User: The target is a DUF4325 domain-containing protein from Bacteroidales, possibly just one domain of it, and the binder is a nanobody.

Target sequence: MKQVVLNNILTAKSYPEAGTEFGMILQNAIEDKDTVQIDMLGVEAIPTMFMTTSLGYIMSKYGVDSLKKTMIFKNITKVQIERIGKYINDYAEVYNIK

Starting nanobody: QVQLQQSGGGLVQAGGSLRLSCAASGRTFSKLAMGWFRQAPGKEREFVGGISASGDTTTYADSVRGRFTISRDDAKATVYLQMNSLKPEDTAVYYCATNEYGLNLQTSEQVTIWGQGTQVTVSS

Predicted complex (target, then binder):
Amino acid sequence: MKQVVLNNILTAKSYPEAGTEFGMILQNAIEDKDTVQIDMLGVEAIPTMFMTTSLGYIMSKYGVDSLKKTMIFKNITKVQIERIGKYINDYAEVYNIK
Amino acid sequence: QVQLQQSGGGLVQAGGSLRLSCAASGRTFSKLAMGWFRQAPGKEREFVGGISASGDTTTYADSVRGRFTISRDDAKATVYLQMNSLKPEDTAVYYCATNEYGLNLQTSEQVTIWGQGTQVTVSS
Repeated sequence: MKQVVLNNILTAKSYPEAGTEFGMILQNAIEDKDTVQIDMLGVEAIPTMFMTTSLGYIMSKYGVDSLKKTMIFKNITKVQIERIGKYINDYAEVYNIK
Repeated sequence: QVQLQQSGGGLVQAGGSLRLSCAASGRTFSKLAMGWFRQAPGKEREFVGGISASGDTTTYADSVRGRFTISRDDAKATVYLQMNSLKPEDTAVYYCATNEYGLNLQTSEQVTIWGQGTQVTVSS
């Protein structure tokens, strides 16, 4: 299991660059047939641009199921899980991804 | 709306085994990640284990790793918890759980739908 403290990525660079970094972590885990524990401690906002360059990229390349099975969240709030879940569903629907 | 109906449980001697079942109705089960939580008397509800919608990813709390196994049967819309080498510390009400987004479960904040609970009692 790989581990990420998401706020360290989100605060270190621009949202597109942070999303690209997180997307590469997810990609490497998928290719290694591994999972990523994502620690949400300290995360206040999850910008759409960050999700597009990370979660959207992964869904477009590997599919929705590959993204969902790879992510294991820690310290996530109910509002955050709902926002992420809705983003994934909306993205998959708009781009007809399975 | 997804509804979760649990079965199994009961009284077992330490070292014994039990299998819990949780049947889902409503939505397509194959899109749901499933989890098991437990609550011992006087304690907060804690994560036991989870299985992804695909079944490819399983996770377990350290206290049960190697003794408990989660599996799913999509044809029966049912998730199972096989509990082996049971200890008195495993005594609790066990809950199956899911969320409407199909995301893996690890905390109760991620749960949107709970089963009704099943008592497991392990005697010494």

What is the site like?

Expert: It spans target residues 65 to 89. Helices supply D65, K68, K69 and a stretch from I81 to N89, with strand residues I72, F73 and K74 and loop residues N75 and I76 between them. The nanobody meets it with CDR2 (positions in the 50s here) and CDR3 (99 to 112), numbered sequentially rather than by an antibody scheme. All structures and outcomes here are computed predictions, not assay measurements.

User: Each variant is built on the incumbent, the best design so far, and compared with it. How does G102D+N104S fare in CDR3?

Expert: It ranks far lower, so the starting design stays. Binder D102 gains a salt bridge to target K68 but sits near the like-charged D65. The shorter S104 loses the hydrogen bonds N104 makes to the target backbone at K68, K69 and M71. Either substitution could be responsible.

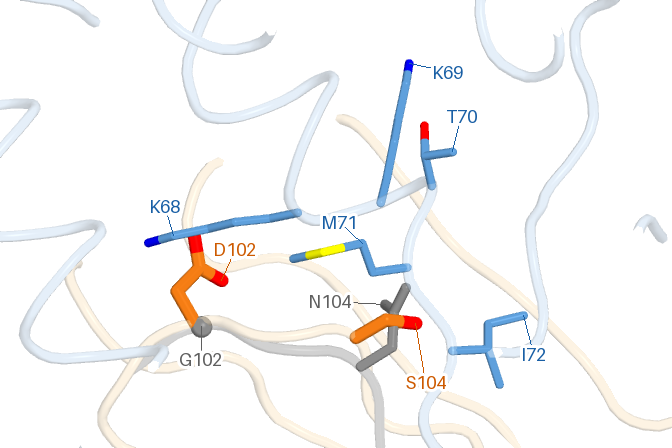
G102D+N104S beside target K68, K69, M71 and I72, with old side chains gray, new ones orange and target residues blue. Each close-up shows one of several predicted models, with close polar atoms joined by dashes; a bond that most other predictions lack is treated as absent in the text.

User: What about T57S+Q110I, one in each loop?

Expert: This pair ranks higher and becomes the incumbent. Binder I110 keeps the glutamine's packing against target I76 and I81 and adds F73, a greasy patch that plausibly suits isoleucine. S57 gives up the threonine's hydrogen bond to the target's K69 backbone.

The pose also shifts. Binder S54 now hydrogen-bonds to target D65, while binder D56 loses its salt bridge to K69 and lies near D65. Binder Y101 reaches target K86 and drops its backbone hydrogen bond to K68. Neither substitution can take the credit alone.

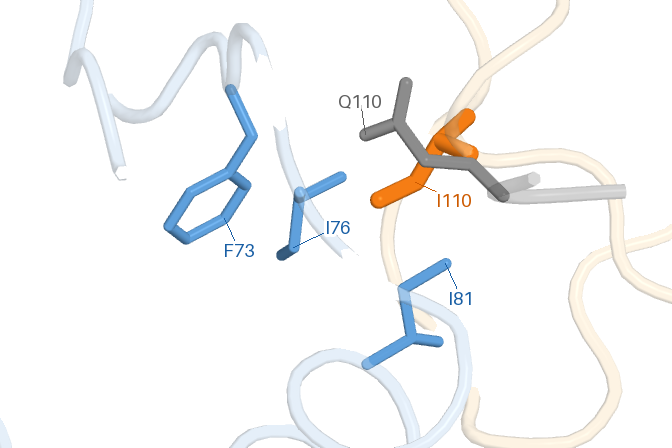
Q110I with target F73, I76 and I81.

User: And N99T in CDR3?

Expert: It ranks far lower. Both side chains only graze target I81, so the local contacts explain little. Nearby, binder Y101 loses its contacts with target I81, K86 and N89, which suggests N99 helps shape the loop.

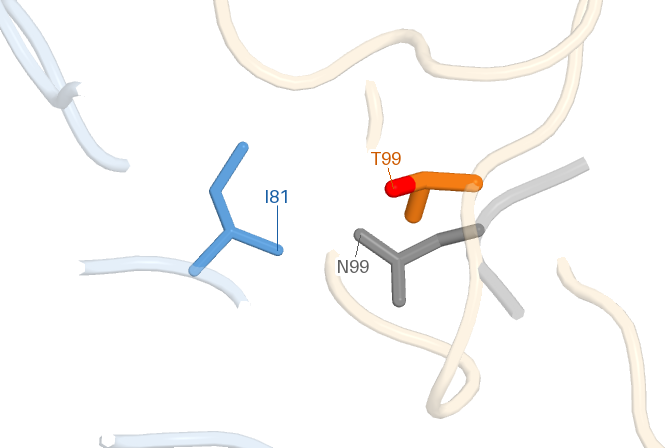
N99T near target I81.

User: What happens with E109L+I110L?

Expert: The variant falls far below the incumbent, and the prediction cannot place it confidently. In the incumbent, binder E109 hydrogen-bonds to the target's N75 backbone, which a leucine side chain cannot do, and I110 fits against F73, I76 and I81. Without a reliable pose, the cause stays uncertain.

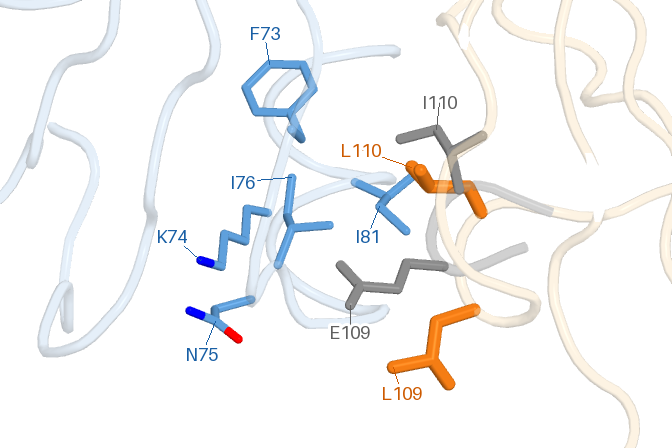
E109L+I110L with target F73, K74, N75, I76 and I81.

User: How does S54T+L103I do?

Expert: It ranks far lower. Binder T54 loses the serine's hydrogen bond to target D65. Binder L103 rests on the target helix at I81, I84 and G85, whereas I103 contacts F73 instead. Both new side chains branch close to the backbone and may fit poorly, though their effects cannot be separated.

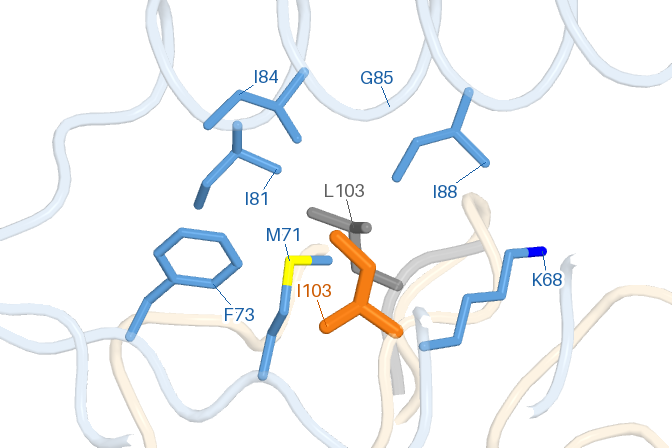
L103I among target residues including F73, I81, I84 and G85.

User: And N104S+I110Q?

Expert: That combination also ranks far lower. Binder S104 only brushes target K68, where N104 packs. The restored Q110 contacts target I72 and F73 and hydrogen-bonds to the F73 backbone, but leaves I76 and I81. Lost hydrophobic packing may matter, although N104S appears in an earlier losing pair too.

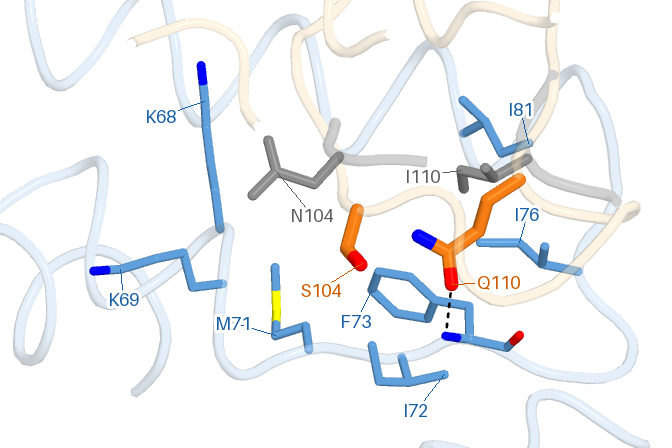
N104S+I110Q with target residues including K68, F73, I76 and I81.

User: What does Y101V do in CDR3?

Expert: It ranks lower, though less drastically. Binder Y101 lies along the target helix over I81, E82, G85 and K86. Valine keeps only G85 and the backbone hydrogen bond to N89, and binder L103 slips off I84 and G85. Valine is probably too small to cover this surface.

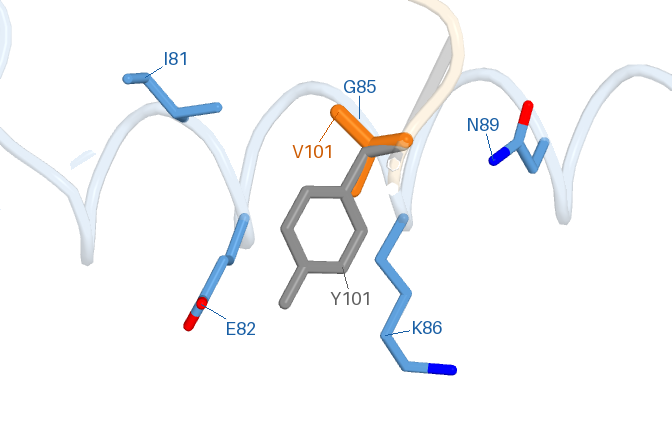
Y101V against target I81, E82, G85, K86 and N89.

User: And Y101G+E109R?

Expert: Together they rank far lower. Binder G101 has no side chain to lay on the helix and loses the hydrogen bond to target N89. Binder R109 loses the bond to target N75 and hardly reaches K74, whose positive charge it shares. Either loss could account for the drop.

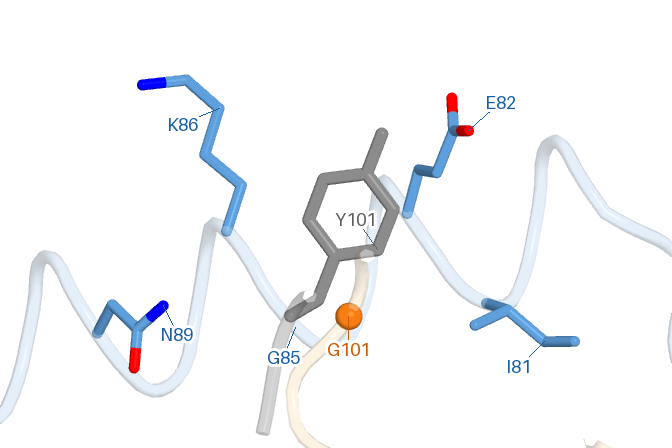
Y101G against target I81, E82, G85, K86 and N89.

User: Where does S54T+Y101D land?

Expert: It lands far lower in the ranking. Binder T54 again misses the hydrogen bond to target D65. Binder D101 still touches target I81 and E82 but loses G85, K86 and N89, so both loops give up contacts.

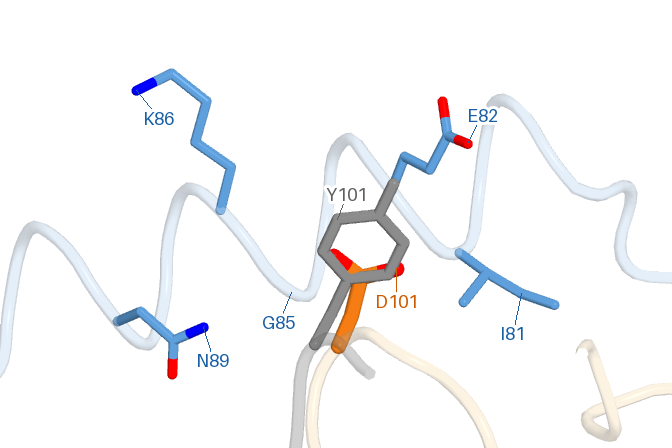
Y101D with target I81, E82, G85, K86 and N89.

User: What about E109V?

Expert: By itself, it ranks far lower. Binder V109 cannot make the glutamate's hydrogen bond to the target's N75 backbone and settles against T77 and K78. The pose shifts, and binder S54 loses target D65. E109 therefore seems to help hold the whole nanobody in position.

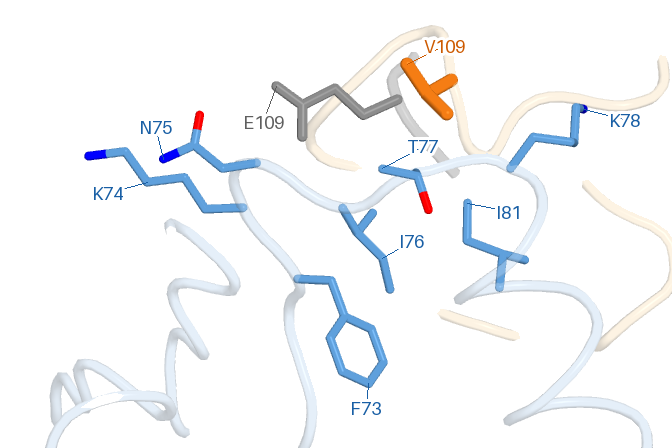
E109V near target residues including K74, N75, T77 and K78.

User: How about S57N+L103F?

Expert: This variant ranks far lower. Binder position 57 stays at the fringe of target K69. Binder F103 keeps the leucine's partners and adds target K68, M71, F73 and I88, yet S54 loses target D65 and Y101 loses K86. The bulkier ring may displace the rest of the interface, but S57N could contribute.

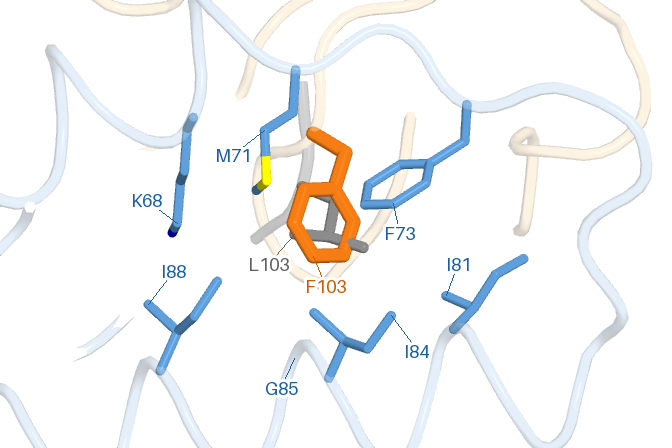
L103F among target K68, M71, F73, I81, I84, G85 and I88.

User: And S57D+Y101R?

Expert: The pair ranks far lower. Both new residues form salt bridges, binder D57 with target K69 and binder R101 with target E82. However, D57 also approaches the negative D65, and R101 loses the tyrosine's packing on I81 and K86. The new charge pairs apparently do not offset those costs.

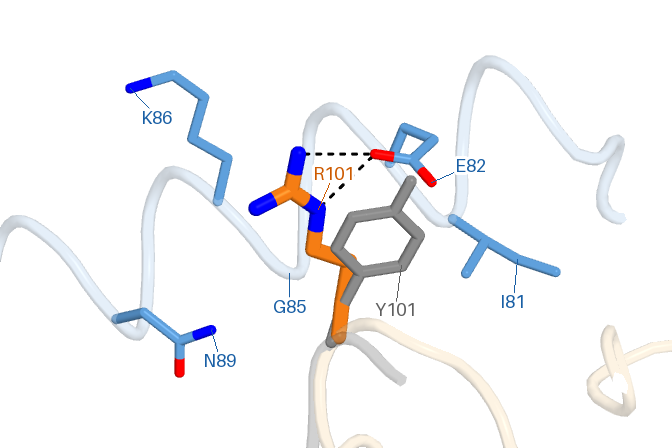
Y101R against target I81, E82, G85, K86 and N89.

User: What is the result for Y101D alone?

Expert: It ranks far lower, so it can do the damage without S54T. Binder D101 keeps the backbone hydrogen bond to target N89 but packs only on E82. A short acidic side chain seems a poor replacement for a broad ring, especially beside a glutamate.

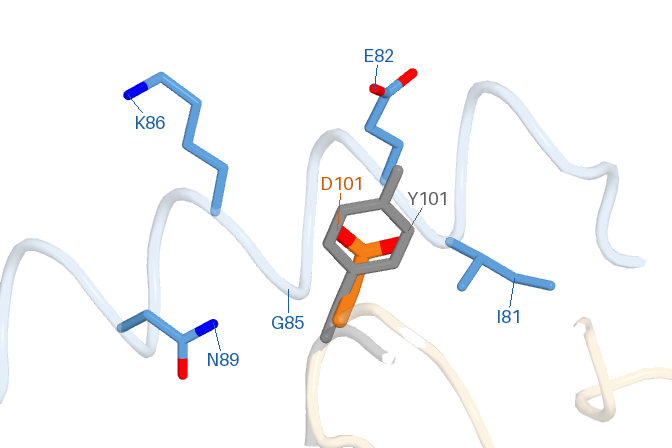
Y101D as a single substitution, with target I81, E82, G85, K86 and N89.

User: And S57E+Y101H?

Expert: It ranks about level with the incumbent, which stays. Binder E57 forms a salt bridge with target K69 and packs on D65. Binder H101 retains only target E82 and the backbone bond to N89, much like D101, so its contacts do not explain the tie. Histidine's ring may be tolerated, or E57 may make up for a loss.

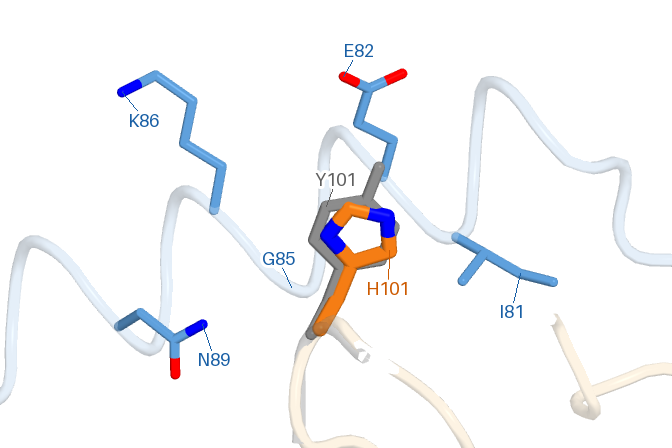
Y101H against target I81, E82, G85, K86 and N89.

User: How does S54A fare in CDR2?

Expert: Removing that hydroxyl leaves the design ranked far lower. Binder A54 cannot hydrogen-bond to target D65, and binder Y101 loses target K86 and N89. Binder D56 regains its salt bridge to target K69 without rescuing the variant. The serine's bond probably steadies the pose.

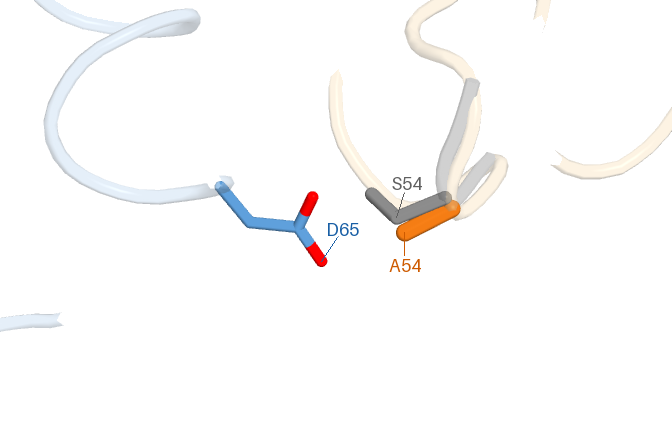
S54A near target D65, with the old binder laid onto the new pose.

User: What about T112S in CDR3?

Expert: It ranks far lower. Binder T112 only skims target K78 and I81, and serine makes no lasting contact. Binder L103 also loses target I84 and G85, and Y101 loses K86. The threonine's methyl group may support the loop's shape, since its direct contacts seem too slight to explain the drop.

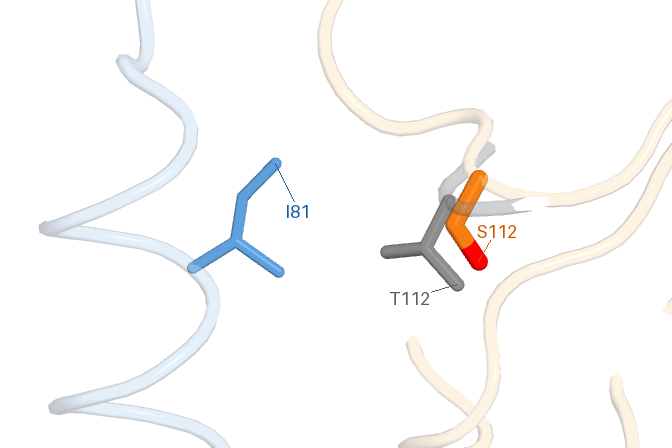
T112S near target I81.

User: And D56N in CDR2?

Expert: D56N ranks higher and is carried forward. Binder D56 sits close to target D65, negative against negative. Asparagine is similar in size but neutral, and only lightly touches D65. The gain likely comes from relieving repulsion, while binder S54 keeps its hydrogen bond to the same aspartate.

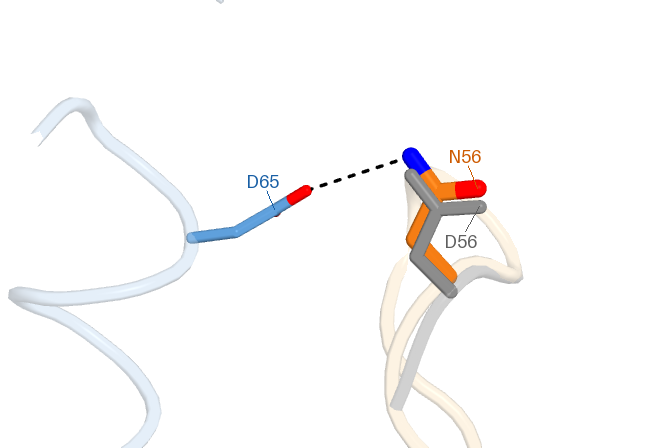
D56N beside target D65.

User: Which design is best overall?

Expert: The one carrying D56N+T57S+Q110I. It ranks far higher than the start, and its interface is predicted with confidence.

Final nanobody: QVQLQQSGGGLVQAGGSLRLSCAASGRTFSKLAMGWFRQAPGKEREFVGGISASGNSTTYADSVRGRFTISRDDAKATVYLQMNSLKPEDTAVYYCATNEYGLNLQTSEIVTIWGQGTQVTVSS

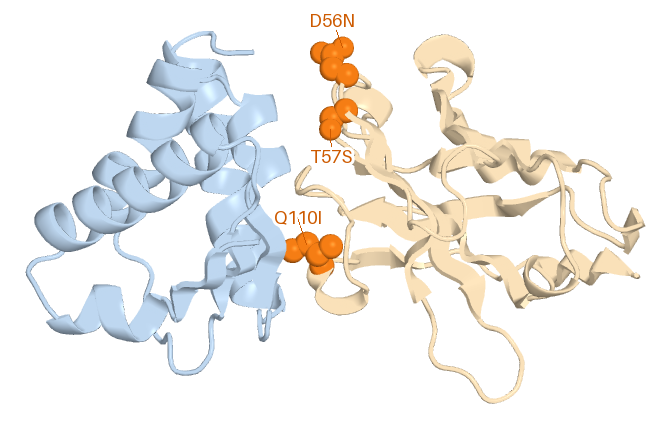
The whole final complex, with the target pale blue, the binder pale orange and side chains that differ from the start as orange spheres.

User: So what does this target want from a binder?

Expert: The predictions favor a CDR3 that covers the target's hydrophobic surface. That means a broad ring at binder 101, preferably tyrosine, along the helix from I81 to K86, with leucine at 103 on I81, I84 and G85 and isoleucine at 110 on F73, I76 and I81. The evidence for 103 and 110 comes only from paired substitutions.

Polar anchors surround that core: binder S54 bonds to target D65, E109 to the N75 backbone, and the backbones of Y101 and G102 to N89 and K68. Binder N104 and Q106 rest on target K68 and I72. Neutral asparagine is favored over aspartate at binder 56, and N99 and T112 are worth keeping despite their slight contact.

The predictions argue against small or acidic residues at binder 101, stripping the hydrogen-bonding groups from 54 or 109, and crowding target D65 with negative charge. Extra salt bridges or bulk offer no predicted advantage in these variants when existing packing and anchors are lost along the way.